User: Which surface does this binder cover? The target is a type II secretion system protein with a GspB C-terminal domain, from unclassified Candidatus Rokubacteria.

Target: MSTEPPAALGEALSNLKLEALVYSEEAPQRMVFINNQRYLEGQTIEGKVLVEKIIEEGAILSYQGRRFLLPVDQRSRLPAESIGSER

Starting 93-residue minibinder: SLSEKARKVKEQIIEIFEEFGESNENMKEIMKQVLESMIEMFEKEKKKGKKPPKKIELYFRNPKIGKTEKFPIELEQFEEIKDELREYLKKRQ

Predicted complex (target, then binder):
């Protein structure tokens, strides 16, 4: 397979569950807990998904050159109705 | 003994741990790793002679309500309570 289809990317990412996040102004102190494992910025999940940045809204992940946000639970923190674009 | 502010931070942390740990063993383990990581971070910054951050934002997924809860934690209070938190975690293993 020379390319991975978008559906396979979506399935790989949909299996990631952000369970806890520690945010700090100091980048080395940031961490996320995804699928029962701790990750710092710059570490990879299963050797495939890079934890590129940790922000209060979630973890910015990178997979196969594409970036996306794995958010904390949107329904509990944001004016989620405006973000109902989760569609 | 403990300052009033440090006692409140300690109680907040323990309450979060007890709330999730009794009904969700997976979250209990996550909470333990979070607390251990925070203590390690505090001590690492102190060893470097740097002032640790005053506050961190702690976010946990609450499985009972399906929502993530936000807990600001003041690290200035950690020096007073970290040994008690370590002992608390050891007893919960």
């Amino acid at each position: 397979m020379s390319t991975e289809p978008p559906a396979a990317l979506g399935e790989a990412l949909s299996n990631l569950k952000l369970e806890a996040l520690v945010y700090s102004e100091e980048a080395p102190q940031r961490m996320v807990f995804i699928n029962n494992q701790r990750y710092l910025e710059g570490q990879t999940i299963e050797g495939k998904v890079l934890v590129e940045k940790i922000i209060e809204e979630g973890a910015i992940l990178s997979y196969q050159g594409r970036r996306f946000l794995l958010p904390v639970d949107q329904r509990s923190r944001l004016p989620a109705e405006s973000i109902g674009s989760e569609r | 003994s403990l300052s009033e502010k440090a006692r409140k931070v300690k109680e907040q942390i323990i309450e979060i741990f007890e709330e999730f740990g009794e009904s969700n063993e997976n979250m209990k383990e996550i909470m333990k790793q979070v607390l251990e990581s925070m203590i390690e971070m505090f001590e690492k910054e102190k060893k470097k002679g740097k002032k640790p951050p005053k506050k961190i934002e702690l976010y946990f997924r609450n499985p009972k309500i399906g929502k993530t809860e936000k807990f600001p934690i003041e690290l200035e209070q950690f020096e007073e309570i970290k040994d008690e938190l370590r002992e608390y975690l050891k007893k919960r293993q």

Expert: It covers an exposed strand edge, target Glu19 to Tyr23, and the neighbouring face around Met31, Phe33, Asn36 and Arg38. The binder's first strand pairs with that edge through backbone hydrogen bonds, while its second helix lies across the face. All structures and outcomes here are computed, and none is measured.

User: What happens with I30A and L58F together?

Expert: Predicted binding is greatly reduced. On the binder's second helix, Ile30 rests against target Phe33 and Asn36, whereas alanine keeps only Phe33. Phe58, on the first strand, gains contact with target Val22. Lost helix packing may outweigh that gain, but either change could be responsible.

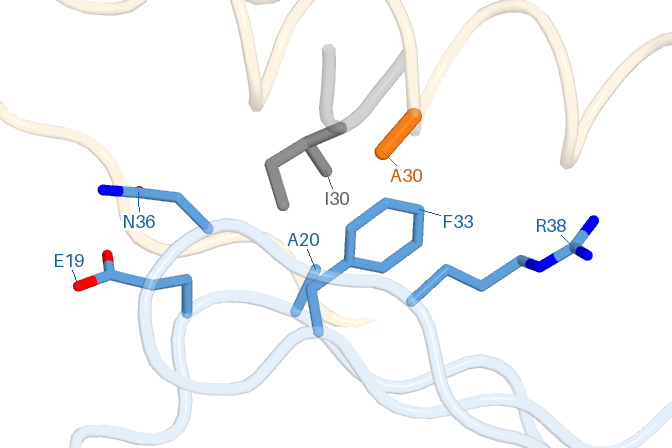
I30A near target Glu19, Phe33 and Asn36, with the old side chain gray, the new one orange and target residues blue. The close-ups each come from a single predicted structure, whose polar contacts are dashed; the text follows the consensus of the predictions, so the two can differ.

User: And I30Y?

Expert: This is a far poorer predicted binder. Tyrosine keeps isoleucine's contacts, reaches target Glu19 and hydrogen-bonds to the backbone of target Ala20 and Phe33. Despite those additions, the bulky ring probably fits poorly between helix and target.

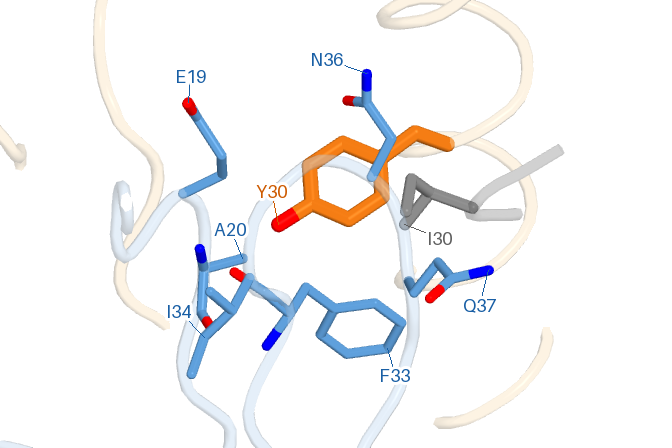
I30Y with target Glu19, Ala20, Phe33 and Asn36.

User: What about I30A with L58I?

Expert: The calculation disfavors it. Binder Ala30 only grazes target Phe33 and Asn36, and Ile58 stays as loosely placed near target Leu21 and Val22 as leucine. The shortened helix side chain is a plausible cause, though it is not tested alone.

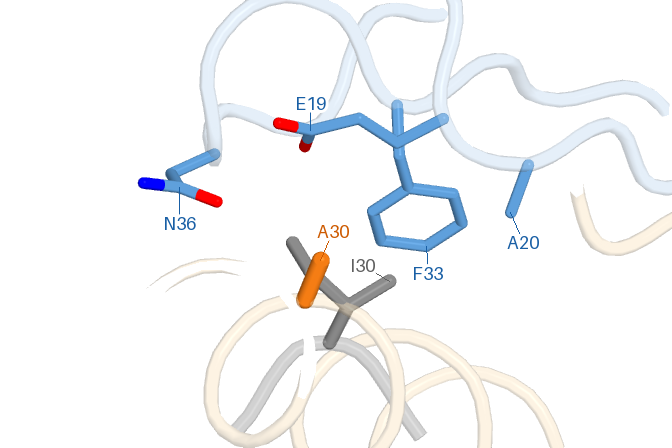
I30A beside target Glu19, Phe33 and Asn36.

User: What does K67T do on the binder's second strand?

Expert: Predicted binding is essentially unchanged. Lysine touches target Ser76, and threonine touches Arg75 instead, so the long, charged side chain seems dispensable. Lys67 stays.

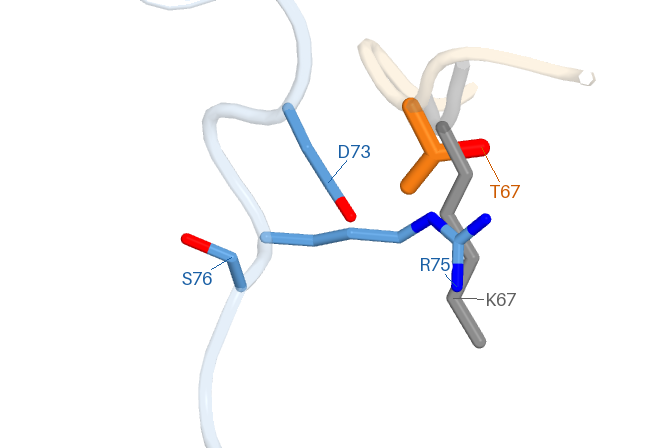
K67T near target Arg75 and Ser76.

User: How do I56A and L58Q fare?

Expert: The design is predicted to bind more weakly. Binder position 56, in the loop before the first strand, and position 58 only brush the target's edge around Val22, before and after. Both become less hydrophobic, which may loosen the binder's own packing, but the contacts give no clear explanation.

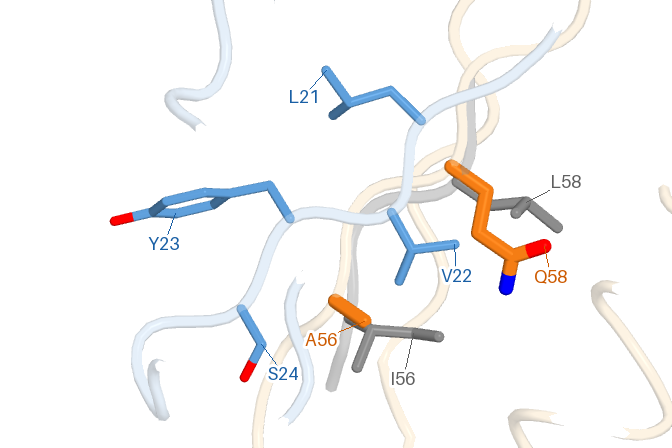
I56A and L58Q along target Leu21, Val22, Tyr23 and Ser24.

User: And F17Y with I56L?

Expert: The calculation shows no real preference. Binder position 17, in the first helix, has no lasting target contact with either ring. Leu56 settles against target Ser24, which isoleucine only skims. Neither change is kept from this step.

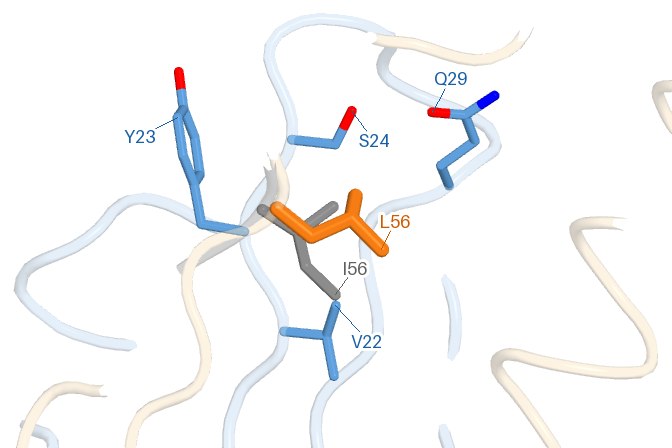
I56L near target Val22, Tyr23 and Ser24.

User: What comes of V34R with E57L?

Expert: This is strongly disfavored by the calculation, which cannot place the binder reliably. Beforehand, binder Val34 sits against target Phe33, and binder Glu57 pairs its backbone with target Tyr23. A long, charged arginine could disrupt the nonpolar helix contact, but the new contacts are unknown and the two effects cannot be separated.

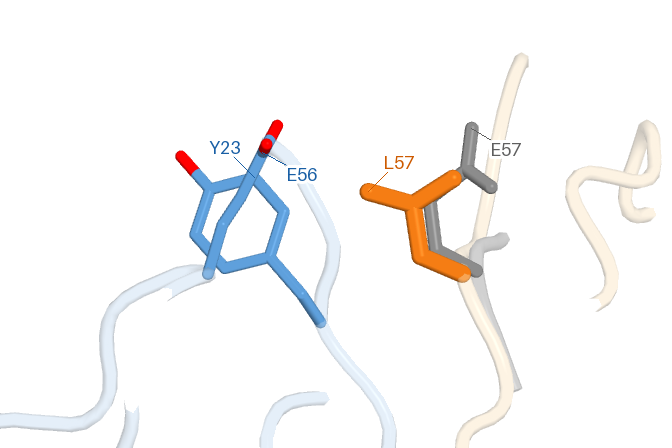
E57L with target Tyr23 and Glu56.

User: How about E45L in the second helix?

Expert: Predicted binding is improved, and this becomes the best design so far. Both side chains only graze target Gln29. Elsewhere, binder Gln33 gains packing against target Phe33 and a hydrogen bond to the backbone of target Asn36. Leucine favors helices and may help seat this one, though its own contacts do not explain the gain.

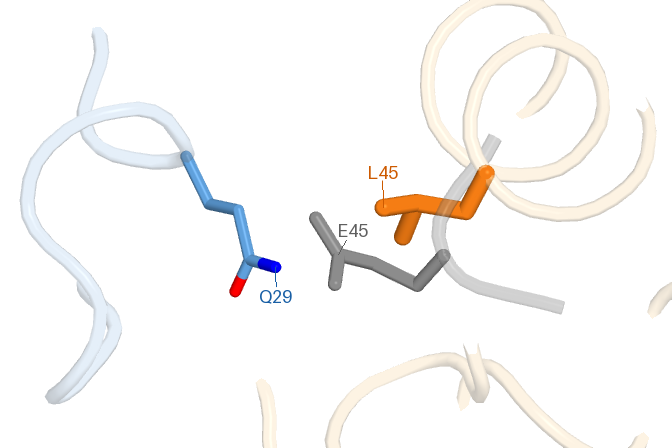
E45L near target Gln29.

User: With Leu45 in place, what does E40Y do?

Expert: It makes a poorer predicted binder. Glu40, on the same helix, forms a salt bridge with target Arg38, while tyrosine finds no steady partner. Binder Gln33 also loses its hydrogen bond. The missing charge pair may contribute, as may the ring's bulk.

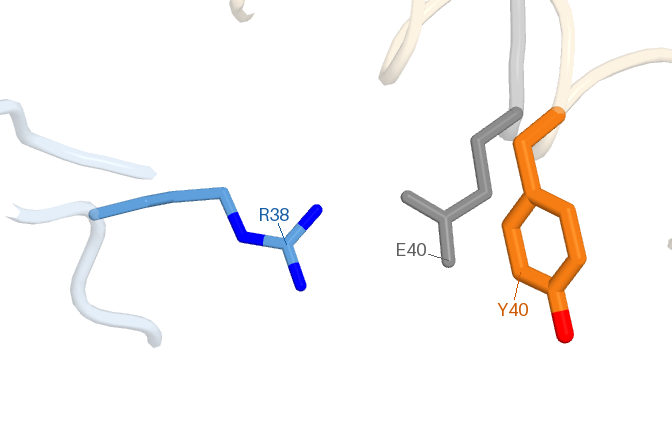
E40Y beside target Arg38.

User: And K55Y with I56E in the binder's loop?

Expert: Predicted binding is reduced. Tyr55 reaches target Val22, where lysine has no stable contact. Position 56 trades isoleucine's packing on target Ser24 for contacts with Tyr23 and Glu25, including a backbone hydrogen bond to Tyr23. However, its new negative charge lies near target Glu25 and Glu56, and the salt bridge to target Arg38 disappears. Repulsion and rearrangement may both contribute.

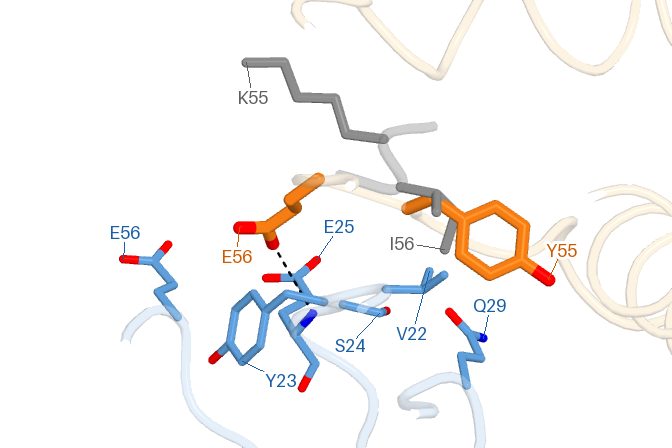
K55Y and I56E with target Val22, Tyr23, Glu25 and Glu56.

User: What about E40D and F60Y?

Expert: Predicted binding stays about level, so neither is kept. The shorter Asp40 loses the salt bridge to target Arg38, and Tyr60, on the first strand, only brushes target Ala20, where phenylalanine packs. The bridge therefore seems dispensable, and its loss alone is unlikely to explain E40Y.

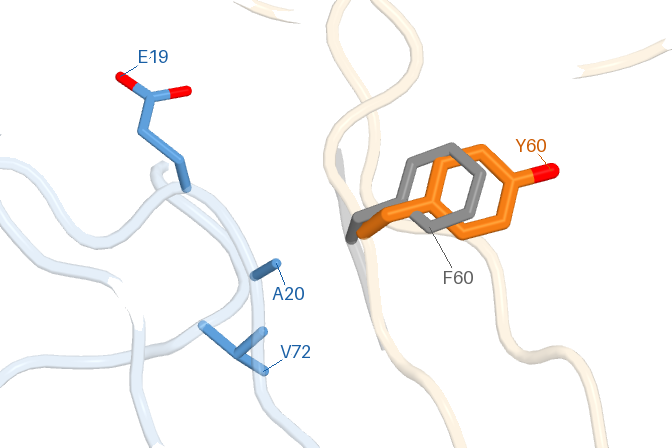
F60Y near target Glu19 and Ala20.

User: Does N26H matter?

Expert: Predicted binding is about the same. Asn26, on the binder's second helix, hydrogen-bonds to target Glu19 and Asn36, whereas histidine simply leans on Glu19. Such polar bonds may offer little over bonds to water. Asn26 stays.

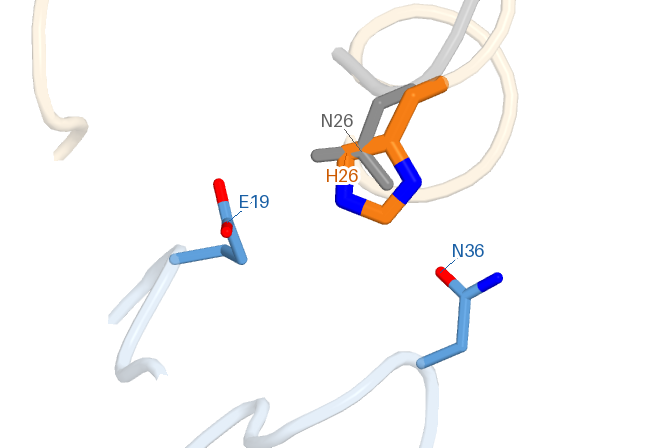
N26H with target Glu19 and Asn36.

User: What does E57I do?

Expert: It is neither favored nor disfavored by the calculation, and is not kept. Isoleucine preserves the backbone pairing with target Tyr23, packs against that residue and removes a negative charge near target Glu56. This tolerance casts suspicion on V34R in the earlier pair, although leucine is not isoleucine.

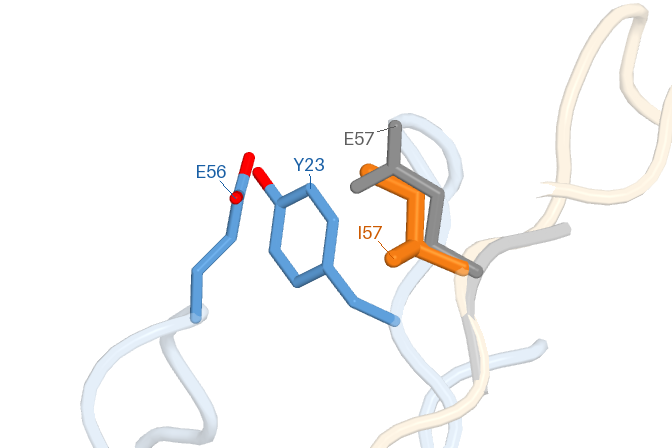
E57I beside target Tyr23 and Glu56.

User: And I30H?

Expert: The design is predicted to bind much more weakly. Here binder Ile30 rests on target Glu19. Histidine adds target Ala20 and Phe33, but binder Gln33 loses its hold on target Phe33 and Asn36. As with tyrosine, a ring with polar atoms seems to fit badly despite touching more residues.

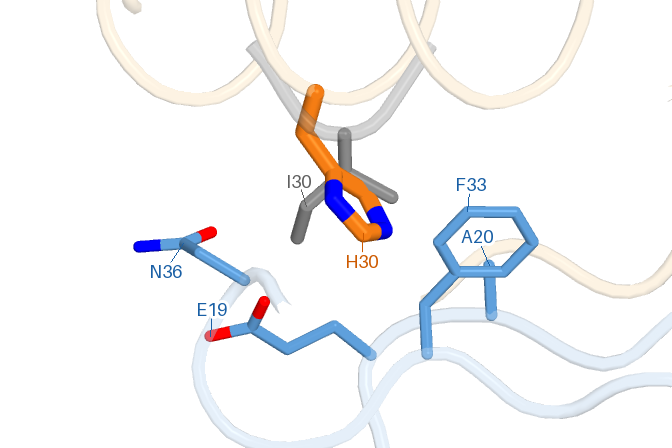
I30H among target Glu19, Ala20, Phe33 and Asn36.

User: How do Q33M and I56L fare together?

Expert: They give a better predicted binder, now the best design so far. Binder Met33 gives up glutamine's hydrogen bond but packs against both target Phe33 and Asn36. Position 56 shifts from target Ser24 to the nonpolar Val22. Flexible, hydrophobic methionine plausibly suits the aromatic surface, and I56L made little difference alongside F17Y, but this step isolates neither change.

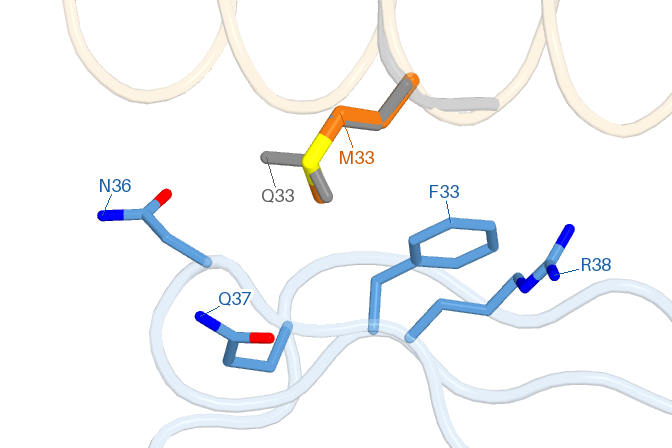
Q33M with target Phe33, Asn36 and Gln37.

User: What about Y59T and F60I on the first strand?

Expert: The calculation favors them, and both join the best design so far. Thr59 keeps the backbone pairing with target Leu21, gives up tyrosine's packing there and its hydrogen bond to target Glu56, and meets target Val72. Ile60 only skims target Ala20, where phenylalanine packs. Binder Arg61 regains its backbone pairing with target Glu19. Both new residues are beta-branched and suit strands, so together they may align the edges better.

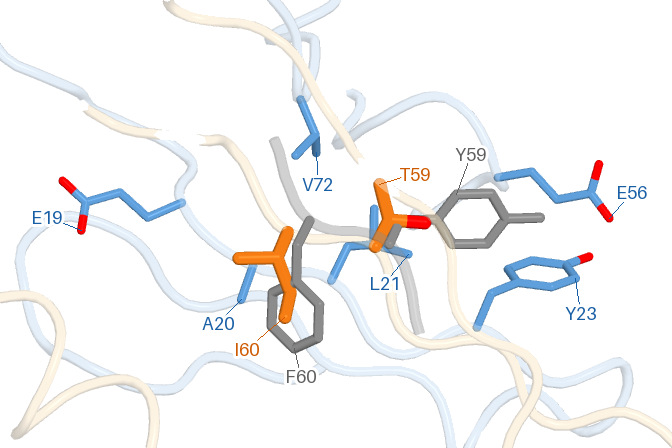
Y59T and F60I near target Ala20, Leu21, Glu56 and Val72.

User: And E57I on this altered strand?

Expert: Predicted binding is again about unchanged, so Glu57 stays. The backbone pairing with target Tyr23 persists, and binder Lys70 gains a salt bridge with target Glu56. The backbone appears to matter more here than the side chain.

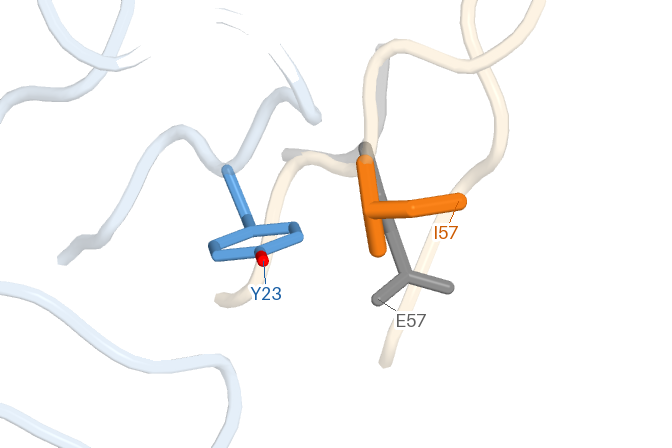
E57I beside target Tyr23.

User: Which design is best overall, and what does this target want?

Expert: The design carrying Q33M, E45L, I56L, Y59T and F60I is a far better predicted binder than the start, with a confidently modelled interface.

Its sequence is: SLSEKARKVKEQIIEIFEEFGESNENMKEIMKMVLESMIEMFEKLKKKGKKPPKKLELTIRNPKIGKTEKFPIELEQFEEIKDELREYLKKRQ

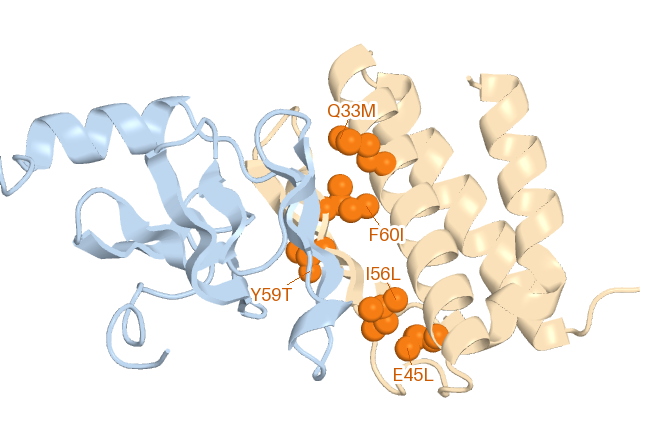
The final complex, with the target pale blue, the binder pale orange and side chains that differ from the start as orange spheres.

The predictions favor a strand paired with target Tyr23, Leu21 and Glu19 through the backbone of binder positions 57, 59 and 61. Position 57 accepts glutamate or isoleucine, and beta-branched residues at 59 and 60 are favored as a pair.

They also favor a hydrophobic helix face over target Phe33, formed by binder Ile30, Met33 and Val34. Alongside it, binder Ser37 hydrogen-bonds to target Arg38 and Met41 covers target Met31 and Gln29, though neither is varied. Leucine is preferred to glutamate at binder position 45, and Leu56 supplies nonpolar contact with target Val22. Binder positions 26 and 67 tolerate the substitutions tried.

The clearest things to avoid are tyrosine or histidine at binder position 30, followed by tyrosine at 40. Alanine at 30, arginine at 34, alanine or glutamate at 56, and phenylalanine, isoleucine or glutamine at 58 are suspect, but appear only in paired changes. On this surface, the calculation seems to reward side chains that fit more than ones that merely add contacts.